# Side-chain edits in a minibinder against an ABM domain-containing protein

The site on this ABM domain-containing protein posed a problem of mixed chemistry. Its helical and loop segments placed leucine, proline and aromatic side chains among positively charged arginines, so a binder had to cover nonpolar surface while accommodating groups that are costly to remove from water.

Target sequence: MESARLDVLSGREEDFLAAFTEARPLIAVQPGFRSLELRRCLDEGRGSRFLLQVEWETLADHTEGFRRSAEYERWRTLLHPYYSPFPEVEHYGEPVLTA

Starting minibinder, 84 residues: SMENLTVEELQEGYFEVRRLAKKGKFDEALALIVTLARVAKNMAKKVEDDDEREMYEEYGAYFDTLYEIVAEEQVAWEAAEANQ

Structure prediction before any mutation:
Amino acid sequence: MESARLDVLSGREEDFLAAFTEARPLIAVQPGFRSLELRRCLDEGRGSRFLLQVEWETLADHTEGFRRSAEYERWRTLLHPYYSPFPEVEHYGEPVLTA
Amino acid sequence: SMENLTVEELQEGYFEVRRLAKKGKFDEALALIVTLARVAKNMAKKVEDDDEREMYEEYGAYFDTLYEIVAEEQVAWEAAEANQ
């Protein structure tokens, strides 16, 4: 699972969501793509922060496949200008515990 | 001046390009992208700070890719008008 905290420019949140919606097909067509969730931070004063979580069949589908694709270059171009700073991406395995 | 722009001013330029394209003003949008790409690349050559230089290089690449995206949007826009 790919996970990233997105700090969006204040006042650009709705434009960002529209841009994200338009960019969604770029990642959704990738080999190994399973699902994507974008969640907005509920904490007071942090409404410009989002959590992106993407499920991939394998880590390499993200890091070798998507990240090296022409679709990724378009994805980054359309979305990264909304961020300050640029996000750090982390990867997590399958759940080790569930409730 | 369009000769020396900060990263923040390049970000604002990006949003202006998107505004122009949404209004169907593709010639203006494409011309602005060319200018922003050139300024970002020139700034990357001028700045001393490594982190600042990397940001300008990233924006240069973003504007190069954005040109292709907006050019494709123009073709799609014109095709949609032809089908009215």

All structures and outcomes reported here were computed rather than measured, and real binding may differ from these predictions.

In the starting design, binder helix 1 lay against target Leu9, Arg12, Pro81 and Tyr82, while helix 3 ran along target residues from Arg74 to Phe86. Each mutant carried one edit to the binder and was compared with the current lead, the best design up to that point.

## p.Phe15Tyr

The p.Phe15Tyr mutant ranked far worse than the starting design. Binder Phe15, in helix 1, had rested against target Leu9, Arg12 and Tyr82, whereas the mutant could not be placed reliably on the target. Tyrosine adds only a hydroxyl, which suggested that this spot lacked either room or a hydrogen-bond partner for it.

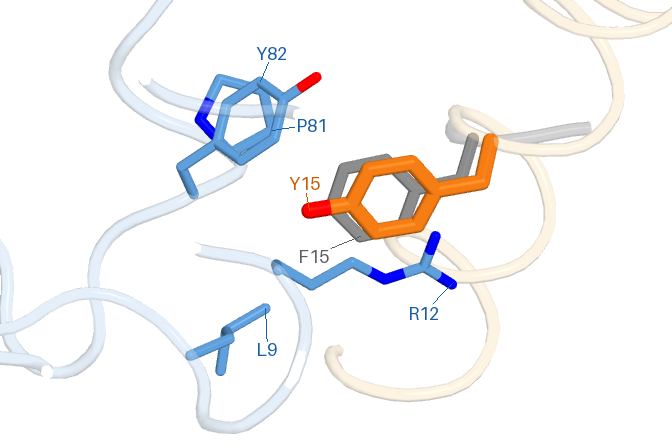
The p.Phe15Tyr mutant laid onto the earlier pose, with the old side chain gray, the new one orange, and target Leu9, Arg12, Pro81 and Tyr82 blue. Only one of the repeated predictions is pictured each time, with dashes for its possible hydrogen bonds; some don't hold up in repeat predictions, and the text doesn't count them.

## p.Phe15Ser

Predicted affinity decreased sharply with p.Phe15Ser, and the starting design remained the current lead. No dependable binding arrangement emerged. Serine is small and polar, and probably could not replace the broad nonpolar face that the phenyl ring had offered to target Leu9, Arg12 and Tyr82.

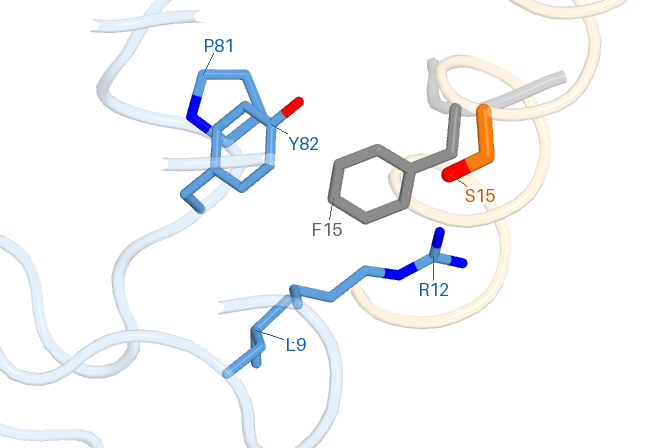
The p.Phe15Ser mutant superimposed on the earlier pose, beside target Leu9, Arg12, Pro81 and Tyr82.

## p.Leu66Tyr

In helix 3, p.Leu66Tyr gave a mutant that ranked much worse and was dropped. Binder Leu66 had packed against target Thr77, and with tyrosine the position of the binder became uncertain. The longer, rigid ring may have been too bulky to fit between the binder and target helices.

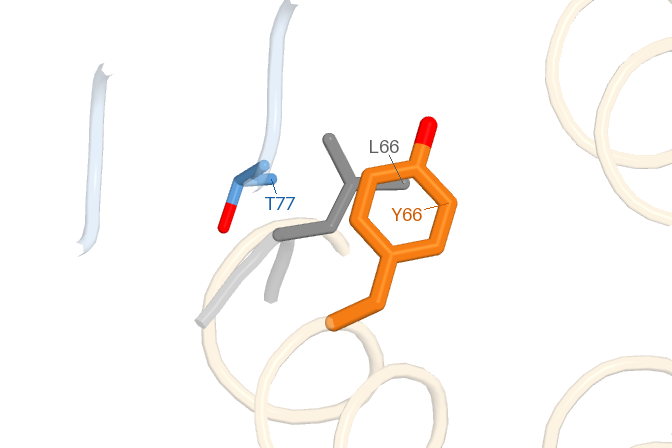
The p.Leu66Tyr edit next to target Thr77.

## p.Glu12Asn

The p.Glu12Asn edit left predicted affinity essentially unchanged and was not kept. Binder Glu12, in helix 1, had formed a salt bridge with target Arg12, which the shorter, neutral asparagine only grazed. The charge pair apparently contributed little, as often happens when water competes for both partners.

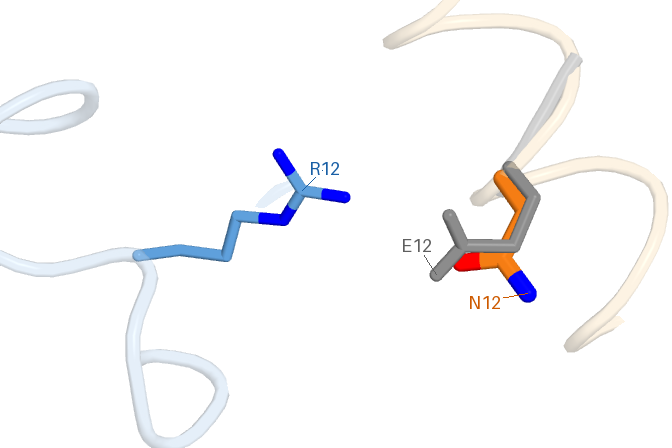
The p.Glu12Asn edit beside target Arg12.

## p.Gln11Lys

With p.Gln11Lys, the design ranked better and became the current lead. Binder Gln11, in helix 1, had leaned on target Leu9 and hydrogen-bonded to the backbone of Pro81. Lysine made only glancing contact with target Leu9, Pro81, Tyr83 and Ser84.

Elsewhere, binder Phe15 gained packing against target Pro81 while binder Tyr59 lost it. Binder Glu58 also lost its salt bridge to target Arg76 and its packing against Phe86. These shifts did not readily explain the improvement.

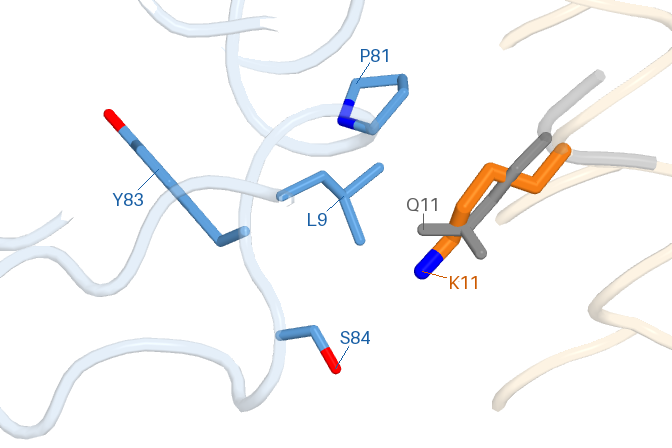
The p.Gln11Lys edit among target Leu9, Pro81, Tyr83 and Ser84.

## p.Glu12Asp

Built on the Lys11 design, the p.Glu12Asp mutant ranked about level with it and was not carried forward. Aspartate kept the negative charge but, being one methylene shorter, lost the salt bridge to target Arg12 and found no lasting replacement. Binder Lys11 gained a hydrogen bond to the backbone of target Tyr83. That bond might have compensated, although the asparagine result also suggested that the bridge was dispensable.

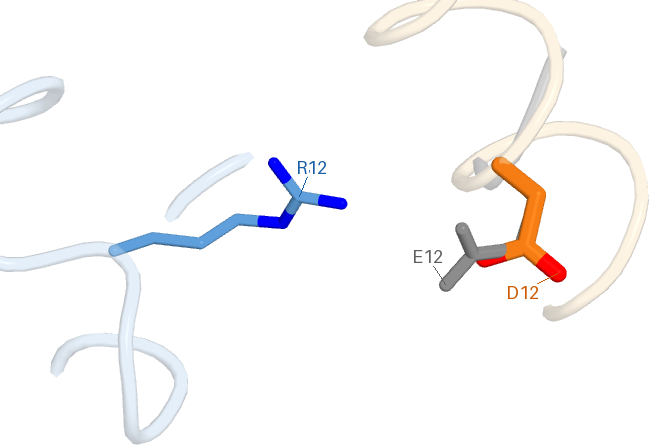
The p.Glu12Asp edit near target Arg12.

## p.Tyr14Trp

Predicted affinity increased with p.Tyr14Trp, which joined Lys11 in the current lead. Binder Tyr14, in helix 1, had hydrogen-bonded to the backbone of target Thr77 and Leu78 and rested on Pro81. Tryptophan retained a bond to the Thr77 backbone and spread its packing across Leu78, Pro81 and Tyr82.

The indole ring offers more nonpolar surface while still supplying a hydrogen-bond donor. That combination probably outweighed the loss of the bond to Leu78 and of a salt bridge between binder Arg18 and target Glu22.

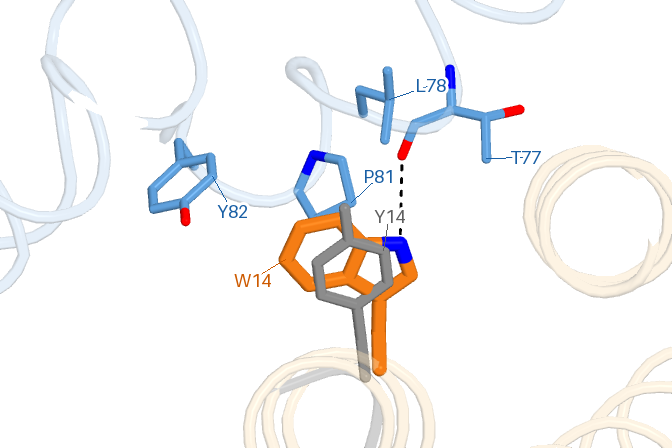
The p.Tyr14Trp edit with target Thr77, Leu78, Pro81 and Tyr82.

## p.Phe15Leu

The p.Phe15Leu mutant ranked far below the current lead and was discarded. In place of the Phe15 contacts with target Leu9, Arg12 and Tyr82, there was no well-defined complex. Because leucine is also nonpolar, hydrophobicity alone seemed insufficient, and the size and flatness of the phenyl ring probably mattered.

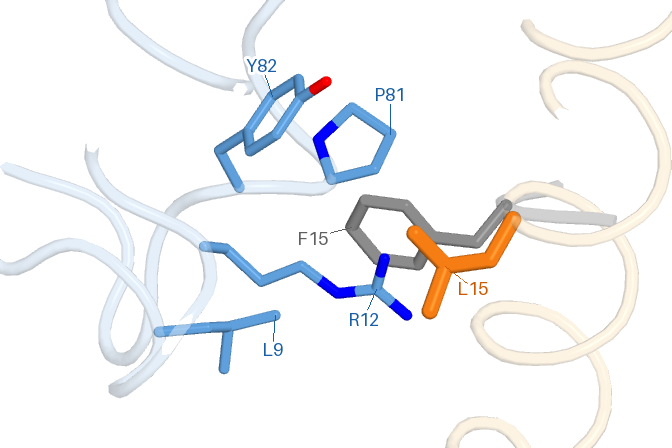
The p.Phe15Leu mutant overlaid on the earlier pose, with target Leu9, Arg12, Pro81 and Tyr82.

## p.Tyr59Asn

The p.Tyr59Asn edit caused a large decrease in predicted affinity and was not retained. In the current lead, binder Tyr59 of helix 3 only brushed target Pro81. Asparagine made no persistent contact, and binder Met55 lost its packing against target Phe86. The direct contact seemed too light to explain the penalty, so the tyrosine ring may have supported neighboring side chains or the binder's own fold.

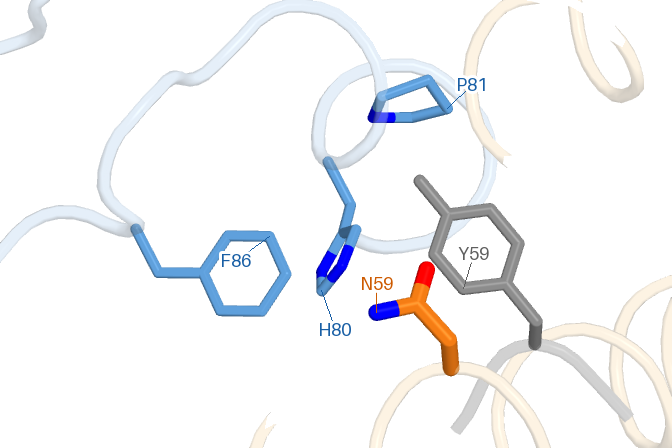
The p.Tyr59Asn edit near target His80, Pro81 and Phe86.

## p.Tyr62Trp

After p.Tyr62Trp, the design ranked much worse, and Tyr62 stayed. This helix 3 tyrosine had nestled against target Arg76, Thr77 and His80, with a hydrogen bond to His80. Tryptophan still met Arg76 and His80 and reached Pro81 and Phe86, but gave up both the hydrogen bond and the Thr77 contact. The added surface apparently could not make up for the more specific fit of the phenol.

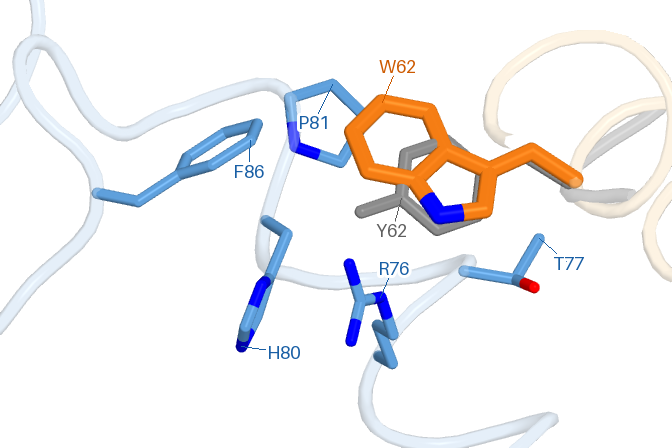
The p.Tyr62Trp edit among target Arg76, Thr77, His80, Pro81 and Phe86.

## p.Glu68Phe

For p.Glu68Phe, predicted affinity held about steady, and the current lead was unchanged. Binder Glu68, in helix 3, had formed a salt bridge with target Arg74. Aromatic rings can stack on arginine, but this phenylalanine did not engage the target consistently. Losing the bridge therefore appeared to cost little.

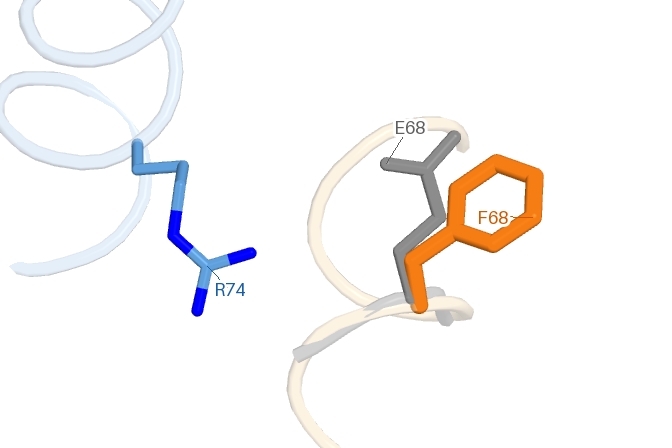
The p.Glu68Phe edit beside target Arg74.

## p.Glu68Asp

The p.Glu68Asp mutant ranked on a par with the current lead and did not replace it. Shortening the acidic side chain reduced the salt bridge with target Arg74 to a marginal contact. The reach of glutamate seemed unimportant at this position.

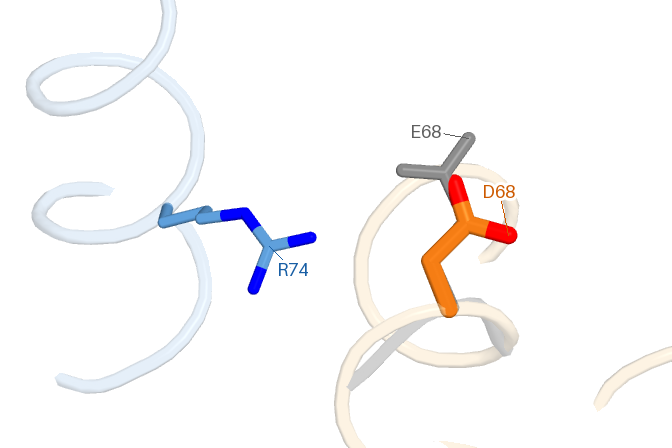
The p.Glu68Asp edit next to target Arg74.

## p.Phe15Met

With p.Phe15Met, predicted affinity decreased steeply, so Phe15 was retained. The mutant had no trustworthy placement from which to read contacts. Methionine is nonpolar and adaptable, but its flexible chain presumably could not reproduce the fit of a rigid ring against target Leu9, Arg12 and Tyr82.

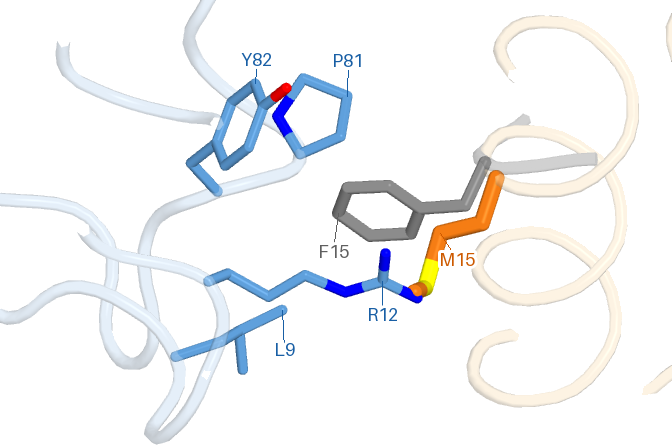
The p.Phe15Met mutant laid onto the earlier pose, near target Leu9, Arg12, Pro81 and Tyr82.

## p.Glu72Leu

The p.Glu72Leu edit made no appreciable difference to the ranking and was left out. Binder Glu72, in helix 3, had also formed a salt bridge with target Arg74. Leucine had no stable contact with the target, although binder Tyr62 gained packing against target Phe86. Binder Glu68 remained available to Arg74, so the two glutamates may have been partly redundant.

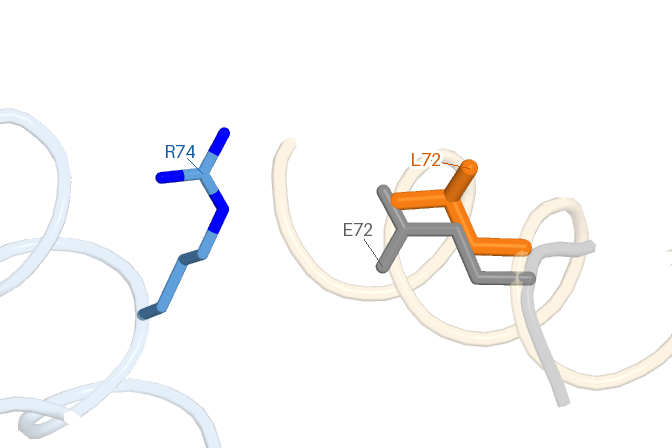
The p.Glu72Leu edit near target Arg74.

## p.Phe15Trp

The mutant carrying p.Phe15Trp ranked far worse and was set aside. Tryptophan lay against target Arg12, Pro81 and Tyr82 but lacked the Leu9 contact made by phenylalanine. Aromatic character was thus not enough, and the larger ring probably could not sit in the same way.

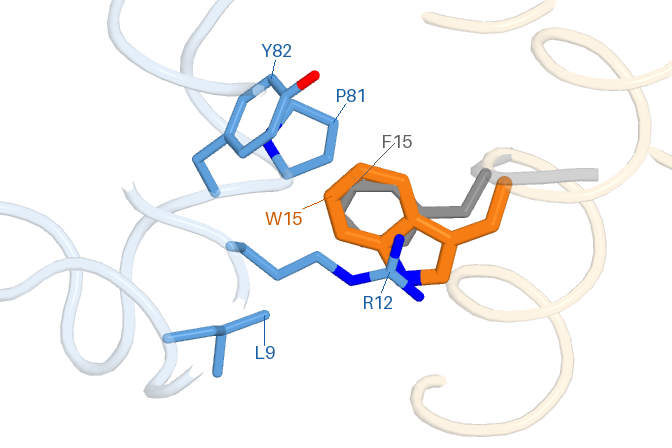
The p.Phe15Trp edit with target Leu9, Arg12, Pro81 and Tyr82.

## p.Glu68Ile

Predicted affinity was roughly the same after p.Glu68Ile, which was not adopted. The branched, nonpolar side chain only skimmed target Arg74, where glutamate had made a salt bridge. Together with the phenylalanine and aspartate mutants, this suggested that binder position 68 tolerated varied chemistry.

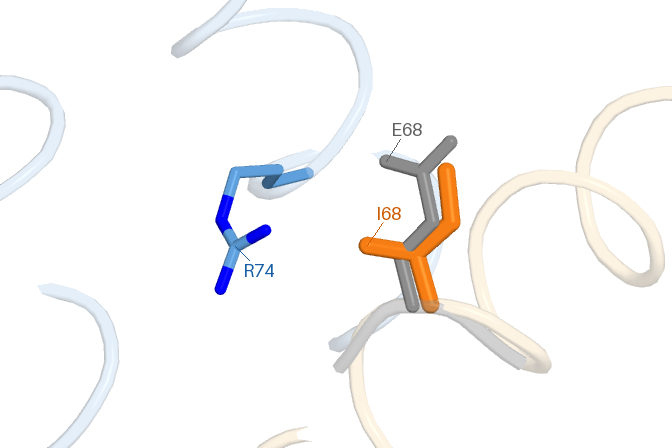
The p.Glu68Ile edit alongside target Arg74.

## The design carrying p.Gln11Lys and p.Tyr14Trp

The best design overall combined p.Gln11Lys and p.Tyr14Trp. It ranked far better than the starting minibinder, and its interface was predicted with confidence.

Final sequence: SMENLTVEELKEGWFEVRRLAKKGKFDEALALIVTLARVAKNMAKKVEDDDEREMYEEYGAYFDTLYEIVAEEQVAWEAAEANQ

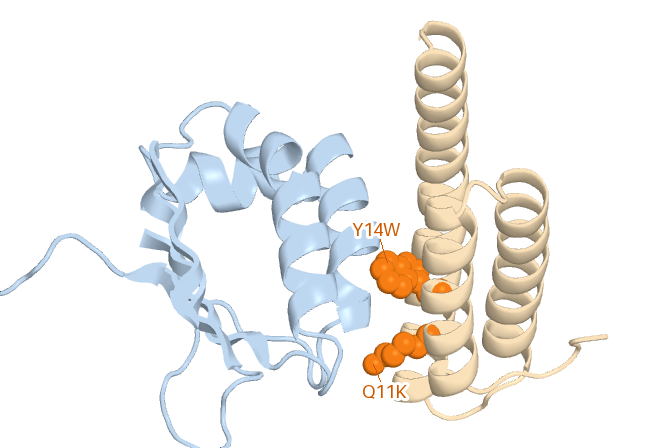
The whole final complex, with the target pale blue, the binder pale orange, and the side chains introduced by p.Gln11Lys and p.Tyr14Trp as orange spheres.

## What the predictions favored at this site

The predictions favored an interface carried by closely fitted aromatic residues at binder positions 14, 15 and 62. Position 14 benefited from tryptophan, which covered target Leu78, Pro81 and Tyr82 while bonding to the Thr77 backbone. Position 15 called for phenylalanine against target Leu9, Arg12 and Tyr82, since tyrosine, serine, leucine, methionine and tryptophan all ranked far worse. Position 62 favored tyrosine, with its hydrogen bond to target His80, over tryptophan.

Around this core, lysine was preferred to glutamine at binder position 11 for reasons that remained unclear, tyrosine to asparagine at 59, and leucine to tyrosine at 66. Binder Met55, Thr65 and Ile69 supplied further packing but were not varied. The salt bridges from binder positions 12, 68 and 72 could each be lost alone with little predicted effect. The edits to avoid, according to the predictions, were those that replaced Phe15, enlarged the side chain at 62 or 66, or put a small polar residue at 59.